# A nanobody against a DUF4440 domain-containing protein

The target was a DUF4440 domain-containing protein from Gammaproteobacteria.

Target sequence: MTDLLQHLRTLEAELHHPGVACSGERLAQLLHPQFHEVGRSGRRYDRDTVIAHLAQARGPTALAAQDYVLQALGPDCALLCYQSLHREGDGTQTALRASIWRRTPQGWQLFYHQGTAVPR

Starting nanobody, numbered sequentially along the chain: QVQLVESGGGLVQPGGRLRLSCAASGFTFPIIVAQWYRQSPGTERELVAAIYYSDDYTDYGDSVKGRFTISRDNAKTTVYLEMNSLKPEDTATYYCSAYDESGQYWGRGTQVTVSS

Backbone model:
Amino acid sequence: MTDLLQHLRTLEAELHHPGVACSGERLAQLLHPQFHEVGRSGRRYDRDTVIAHLAQARGPTALAAQDYVLQALGPDCALLCYQSLHREGDGTQTALRASIWRRTPQGWQLFYHQGTAVPR
Amino acid sequence: QVQLVESGGGLVQPGGRLRLSCAASGFTFPIIVAQWYRQSPGTERELVAAIYYSDDYTDYGDSVKGRFTISRDNAKTTVYLEMNSLKPEDTATYYCSAYDESGQYWGRGTQVTVSS
Repeated sequence: MTDLLQHLRTLEAELHHPGVACSGERLAQLLHPQFHEVGRSGRRYDRDTVIAHLAQARGPTALAAQDYVLQALGPDCALLCYQSLHREGDGTQTALRASIWRRTPQGWQLFYHQGTAVPR
Repeated sequence: QVQLVESGGGLVQPGGRLRLSCAASGFTFPIIVAQWYRQSPGTERELVAAIYYSDDYTDYGDSVKGRFTISRDNAKTTVYLEMNSLKPEDTATYYCSAYDESGQYWGRGTQVTVSS
């Protein structure tokens, strides 16, 4: 496992586990100023909406992540892909996830995230 | 098996200082974030401080900013809370917590009492 893969996997995981513990200041540092995402529903969310939602989360999410693959897209840009599993109701929902991370003077910041639901 | 063991609590006068330690062991995955929480009887547990292991970024609750400092050692086995300018309202049980990719773990807590 490359050093960059482990680093970006750890940063990605901060968004999965620390619910109320992940402050608005940490989220603002971790998310690129131009961050946006597309959720599993196909809805678009801007940075401020995502920060407000995550800062209000109560407790860790019921998300497990696996099968991480990293592709460097340049010296300051990387694509991190993985599979997530969520417990929702009586079943497990699987999504394929893609994150674009950019290296900035503030460190690596999440530039884009997309989740794609896998049909049951 | 994961263990978090707090130490360093005690009785101290207002204006005093204490240093809490949290010894961490048994983690299978790298620690993502370590935190100190506190709780007084009849209140909800509140976040005091957090340190993110990826870059040592720190964050603090508003009531302790400027007085408390969270840190960790280079061996990544101990997390500290330096508490300065202690006030009676800082009296609480202080808990160490840490996350790895599998979830959150808690220590048993250490008592801090600030009284004249």

All structures and rankings here were predicted, and none was backed by an experiment.

## CDR1 and CDR2 at the target helices

The first candidate combined p.Pro30Asn in CDR1 with p.Asp55Gly in CDR2, and it ranked far worse than the starting nanobody, which remained the reference. The binder's Pro30 had only grazed target Gln6, whereas its Asp55 had formed a salt bridge with target Arg26 and a hydrogen bond with Gln29. The candidate could not be placed on the target with confidence. Losing the carboxylate was a plausible cause, but both substitutions also allowed more backbone flexibility, and their effects could not be separated.

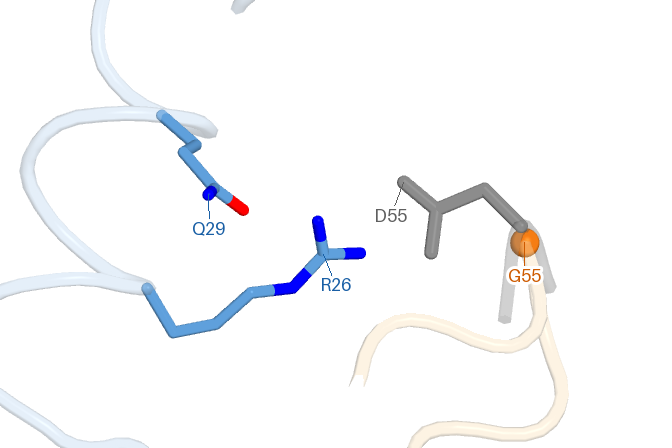
The p.Asp55Gly substitution near target Arg26 and Gln29, with the old side chain in gray, the new one in orange and target residues in blue. Dashes in these pictures mark polar contacts in a single prediction; the description keeps to bonds found in a majority of the models.

The calculation favored the CDR2 pair p.Tyr53Phe and p.Ser54Ala. Neither aromatic residue at binder position 53 made a lasting contact with the target. Ser54 had hydrogen-bonded to target Glu14 and Arg26, while Ala54 lay against Thr10 and Leu11 and used its backbone to hydrogen-bond with His7. The binder's Tyr52 also lost a hydrogen bond to the backbone of target Ala21. A methyl group may have suited this partly nonpolar helix surface better than a hydroxyl, although neither substitution was tested alone. Both were carried into the new reference.

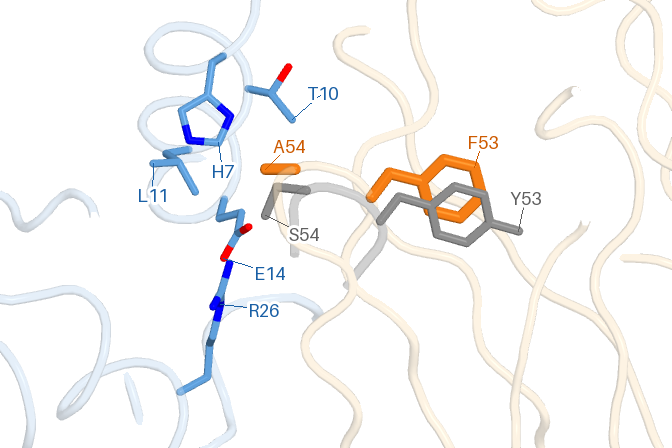
The p.Ser54Ala and p.Tyr53Phe substitutions, with target His7, Thr10, Leu11, Glu14 and Arg26.

A candidate carrying p.Pro30Ala in CDR1 and p.Tyr57Phe in CDR2 ranked better. Like the proline before it, the binder's Ala30 merely brushed target Gln6. Tyr57 had rested on target Arg26 and Gln29, and Phe57 kept those contacts while adding Glu25. Long polar side chains have methylene groups on which a ring can lie, so the hydroxyl may have been unnecessary. Although the backbone hydrogen bond from binder Ala54 to target His7 disappeared, this candidate became the reference, with the credit undivided between its substitutions.

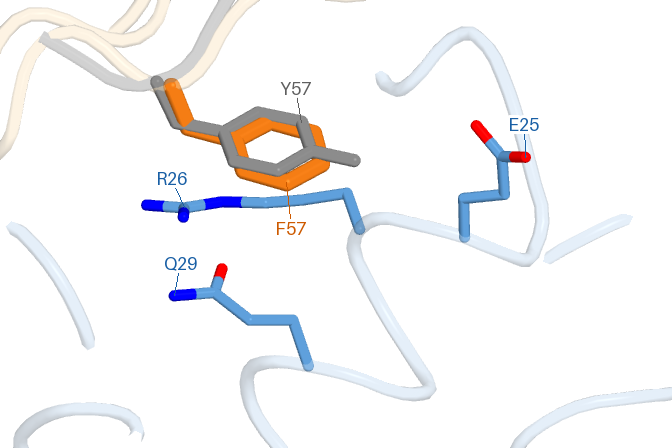
The p.Tyr57Phe substitution beside target Glu25, Arg26 and Gln29.

## The CDR2 and CDR3 packing surfaces

Combining p.Ala54Glu in CDR2 with p.Tyr99Leu in CDR3 gave a far worse ranking. In the reference, binder Ala54 sat against target Thr10 and Leu11, while Tyr99 touched His17, Val20 and Pro60. The candidate docked differently, with its Glu54 near the like charge of target Asp67 and its Leu99 against Leu63. A long, charged side chain may have been hard to fit where alanine had been, but this pair alone could not show which substitution had moved the binder.

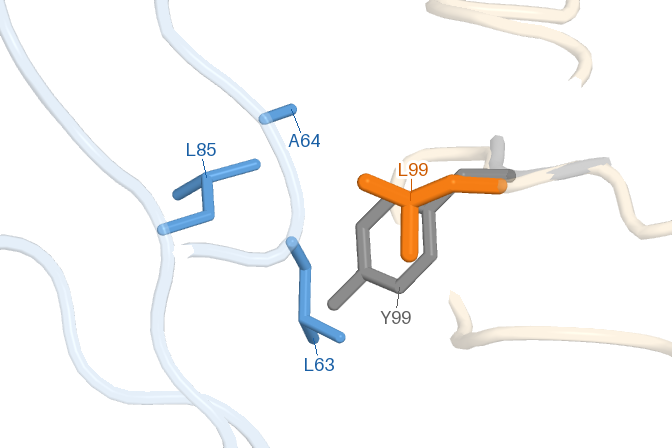
The p.Tyr99Leu substitution with target Leu63, Ala64 and Leu85, the reference binder being superimposed on the candidate's pose.

The pair p.Phe57Met and p.Tyr99Trp was strongly disfavored by the calculation. No reliable pose emerged, so there were no new contacts to compare. Methionine replaced the flat binder ring on target Glu25, Arg26 and Gln29 with a flexible chain, and tryptophan brought extra bulk to the position facing His17, Val20 and Pro60. Either could have spoiled the fit.

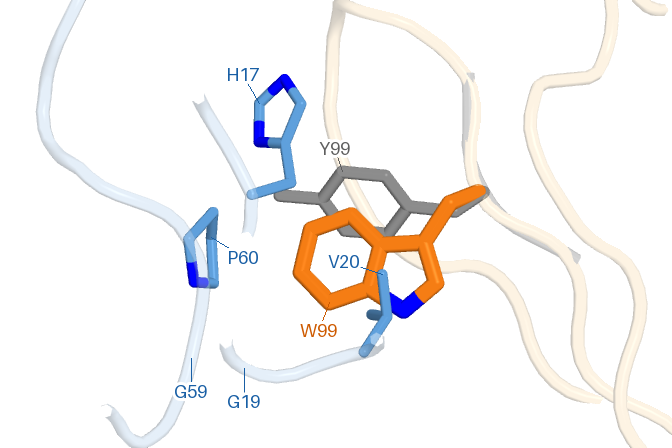
The p.Tyr99Trp substitution, overlaid on the reference pose, with target His17, Gly19, Val20, Gly59 and Pro60.

On its own, p.Ala54Leu ranked worse. The leucine kept alanine's contacts with target Thr10 and Leu11 and also reached His7, but the binder's Ile32 lost its contact with target Ala13. The larger side chain may have held the nanobody slightly off the helix, so that packing gained in one place was given up in another. Alanine was retained.

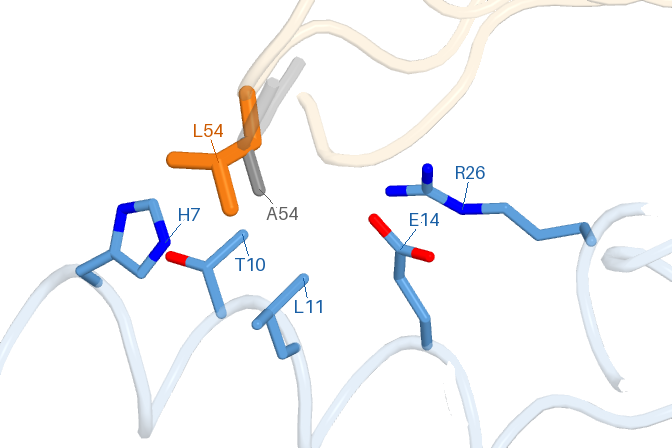
The p.Ala54Leu substitution among target His7, Thr10, Leu11, Glu14 and Arg26.

The calculation disfavored p.Gln35Met, in CDR1, together with p.Tyr99Phe. The binder's Gln35 had both touched target Val20 and hydrogen-bonded to its backbone, and methionine preserved only the packing. Phe99 stayed against target His17 and Val20 but no longer reached Pro60. Exposed backbone groups in a loop benefit from a polar partner, which made the missing amide a reasonable, though unproven, explanation.

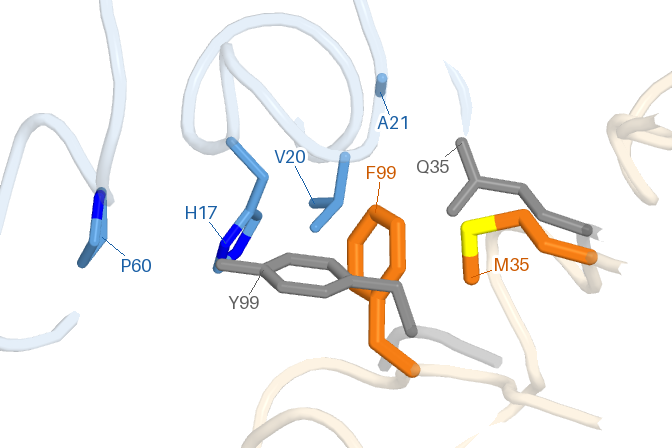
The p.Tyr99Phe and p.Gln35Met substitutions, with target His17, Val20, Ala21 and Pro60.

With p.Val33Leu in CDR1 and p.Phe57Leu in CDR2, the nanobody ranked far worse and had no dependable placement. Its Val33 had made no persistent target contact, so any effect of enlarging it was probably indirect, perhaps through the shape of the loop. Leucine at position 57 removed the ring that had covered target Glu25, Arg26 and Gln29. Neither substitution could be blamed individually.

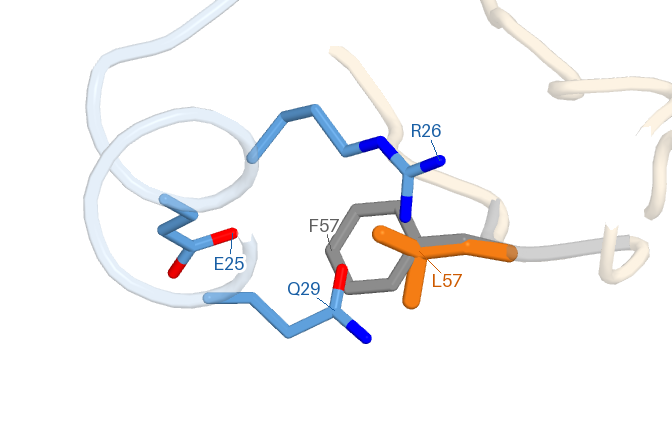
The p.Phe57Leu substitution, superimposed on the reference pose, with target Glu25, Arg26 and Gln29.

## The target loop and its flanking helices

The single CDR2 substitution p.Tyr52Leu was heavily disfavored. In the reference, the binder's Tyr52 lay against target Glu14, Ala21 and Arg26 and hydrogen-bonded to the backbone of Cys22, linking the loop and the helices on either side. With leucine, no convincing complex was predicted. Hydrophobic character alone was apparently insufficient at a site that used both a broad ring and a hydrogen bond.

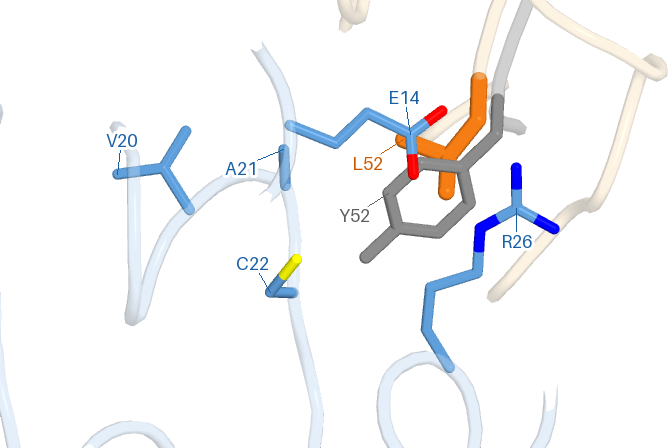
The p.Tyr52Leu substitution, with target Glu14, Val20, Ala21, Cys22 and Arg26.

Introducing p.Tyr99Asn left the ranking essentially unchanged. Of tyrosine's partners, target His17, Val20 and Pro60, asparagine kept only Val20, while the binder's Glu101 gained packing against target Arg9. The result suggested that position 99 did not need an aromatic ring. With no clear gain, the reference stayed as it was.

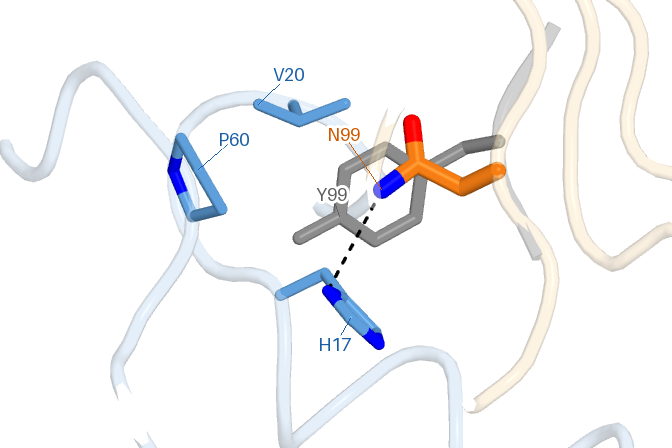
The p.Tyr99Asn substitution near target His17, Val20 and Pro60.

The candidate bearing p.Ala30Arg and p.Asp55Ser ranked far worse. Its Arg30 packed against target Gln6, which alanine had hardly touched, and its Glu101 gained packing against Arg9. At binder position 55, however, the salt bridge to target Arg26 became a hydrogen bond from a neutral serine. This echoed the earlier glycine candidate and pointed to a role for the negative charge, although both candidates had also altered position 30.

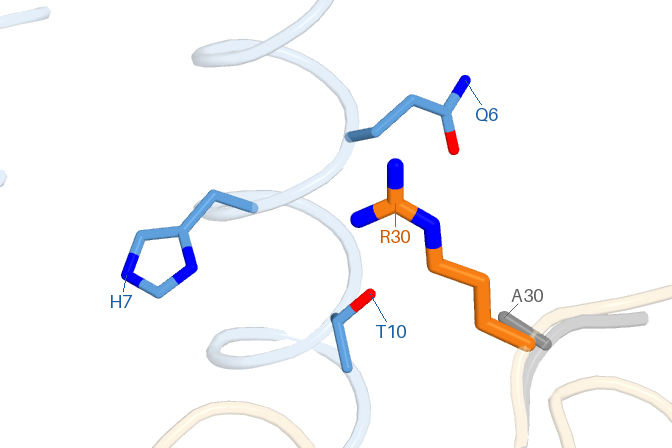
The p.Ala30Arg substitution beside target Gln6, His7 and Thr10.

The calculation was largely indifferent to p.Ile32Leu in CDR1. Isoleucine had packed against target Ala13 and Glu14, and leucine did the same while extending to Thr10. This face of the helix seemed to accept either shape of aliphatic side chain. The added contact brought no evident advantage, and Ile32 was kept.

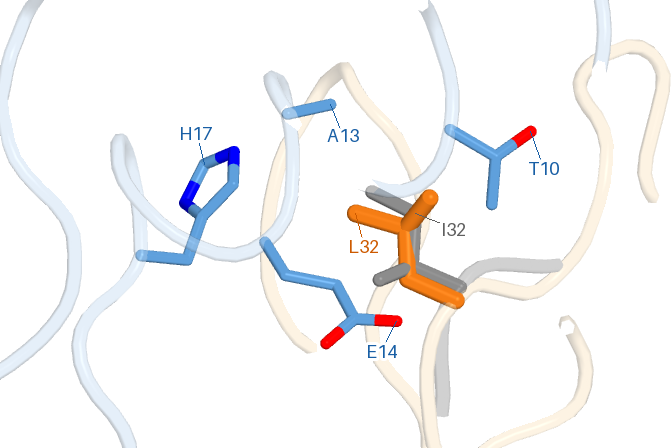
The p.Ile32Leu substitution, with target Thr10, Ala13, Glu14 and His17.

Pairing p.Ile32Thr with the CDR2 substitution p.Asp59Tyr produced a far worse ranking and no trustworthy pose. Threonine offered a smaller, more polar surface to target Ala13 and Glu14. The binder's Asp59 had hydrogen-bonded to target Ser23 while lying near the like charge of Glu25, so tyrosine removed a possible repulsion but also replaced a short hydrogen-bonding group with a bulky one. The share of each substitution remained unknown.

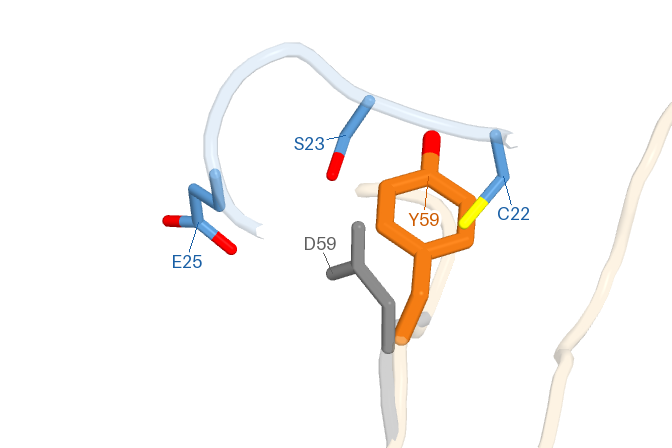
The p.Asp59Tyr substitution, placed on the reference pose, with target Cys22, Ser23 and Glu25.

## The contacts around Arg26

Tested alone, p.Phe57Ile ranked worse. Phenylalanine had spread over target Glu25, Arg26 and Gln29, whereas isoleucine only skimmed the latter two. A shorter, branched side chain probably could not cover this stretch of helix as a flat ring did. That reading also agreed with the candidates containing methionine or leucine at this position.

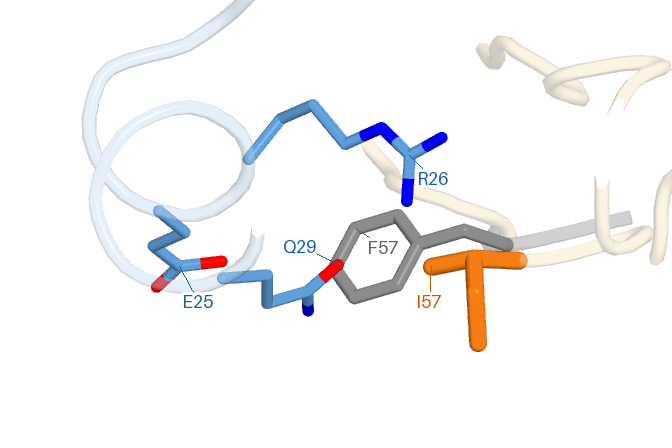
The p.Phe57Ile substitution facing target Glu25, Arg26 and Gln29.

The calculation strongly disfavored p.Tyr52Lys and found no credible pose for it. Lysine might in principle have paired with target Glu14, but it would also have brought a positive charge near Arg26. Its flexible chain was probably a poor replacement for the ring that had packed on those residues and Ala21.

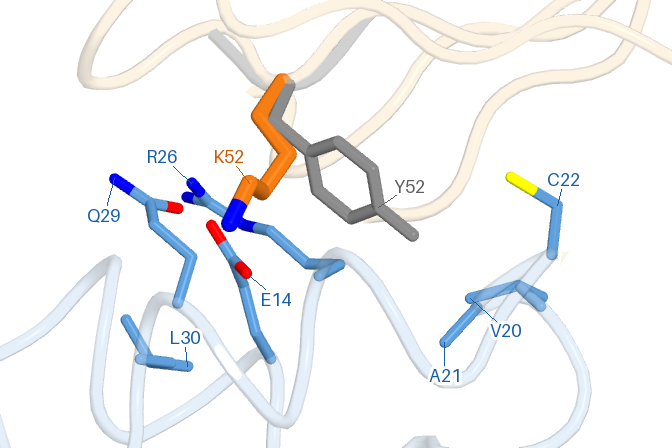
The p.Tyr52Lys substitution, overlaid on the reference pose, with target Glu14, Val20, Ala21, Cys22, Arg26, Gln29 and Leu30.

The opposite charge, introduced by p.Tyr52Asp, also ranked far worse. Aspartate kept none of tyrosine's contacts and made no stable ones of its own. The pose shifted, separating binder Ala54 from target Leu11 and binder Phe57 from target Gln29, and moving binder Asp59 away from target Glu25. Since hydrophobic, positive and negative replacements had all fared badly, tyrosine's shape and hydrogen bonding appeared to position the surrounding CDR2 residues.

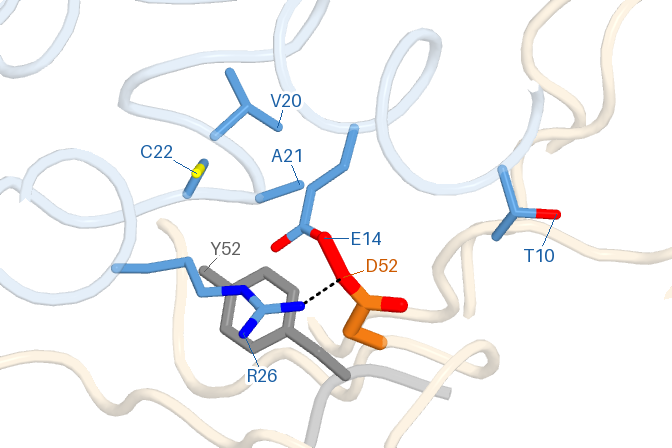
The p.Tyr52Asp substitution, with target Thr10, Glu14, Val20, Ala21, Cys22 and Arg26.

## The surface from Ala13 to Val20

Made by itself, p.Tyr99Leu ranked far better, and the candidate became the reference. Leucine kept tyrosine's packing against target His17 and Val20 and gave up Pro60. A compact nonpolar side chain may have fitted this loop better than a large ring or a polar amide, but the contacts alone did not explain the size of the gain. The result also implicated p.Ala54Glu in the poor ranking of the earlier pair, which had carried the same leucine.

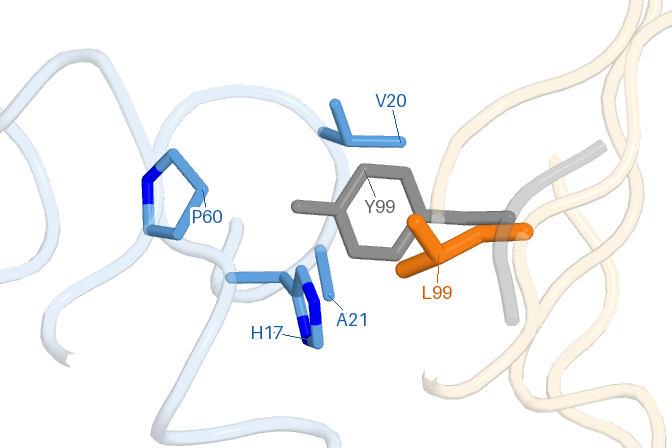
The p.Tyr99Leu substitution beside target His17, Val20, Ala21 and Pro60.

The substitution p.Ile32Gln was strongly disfavored, leaving the binder without a well-defined pose. Isoleucine had supplied a nonpolar surface to target Ala13 and Glu14, and glutamine put a polar amide in its place. Together with the tolerated leucine and the poorly ranked threonine-containing pair, this suggested a need for an aliphatic residue.

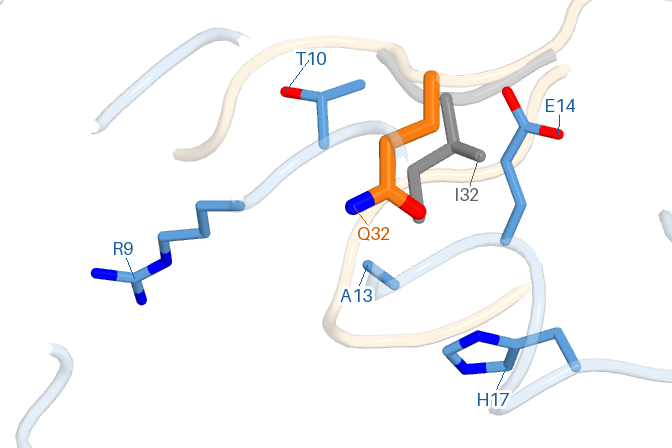
The p.Ile32Gln substitution, superimposed on the reference pose, with target Arg9, Thr10, Ala13, Glu14 and His17.

## The interface as a whole

The best design carried p.Pro30Ala, p.Tyr53Phe, p.Ser54Ala, p.Tyr57Phe and p.Tyr99Leu. It ranked far better than the starting nanobody, and its interface was predicted with confidence.

Final sequence: QVQLVESGGGLVQPGGRLRLSCAASGFTFAIIVAQWYRQSPGTERELVAAIYFADDFTDYGDSVKGRFTISRDNAKTTVYLEMNSLKPEDTATYYCSALDESGQYWGRGTQVTVSS

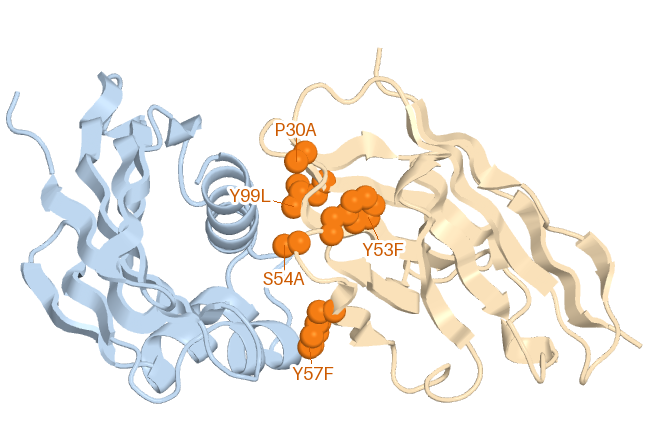
The whole final complex, with the target in pale blue, the binder in pale orange and the side chains that differ from the start as orange spheres.

The predictions favored a binder that covered the target loop from His17 to Ser23 and both adjoining helices. Tyrosine at binder position 52 was central, packing on target Glu14, Ala21 and Arg26 and hydrogen-bonding to the Cys22 backbone. Around it, the preferred residues were isoleucine or leucine at 32 against Ala13 and Glu14, a small alanine at 54 against Thr10 and Leu11, phenylalanine at 57 across Glu25, Arg26 and Gln29, and leucine at 99 against His17 and Val20.

Polar contacts completed the modelled interface. Binder Asp55, Glu101 and framework Lys65 formed salt bridges with target Arg26, Arg9 and Glu25, respectively. Binder Gln35 hydrogen-bonded to the Val20 backbone, Asp59 to Ser23, and the Ala54 backbone once again to His7. None of these polar contacts was tested in isolation, but candidates that replaced Gln35, Asp55 or Asp59 all ranked worse.

The predictions argued against replacing Tyr52 with an aliphatic or charged residue, adding bulk or negative charge at 54, removing the ring at 57, or making position 32 polar. Throughout, the fit of a side chain appeared to matter more than how many target residues it touched.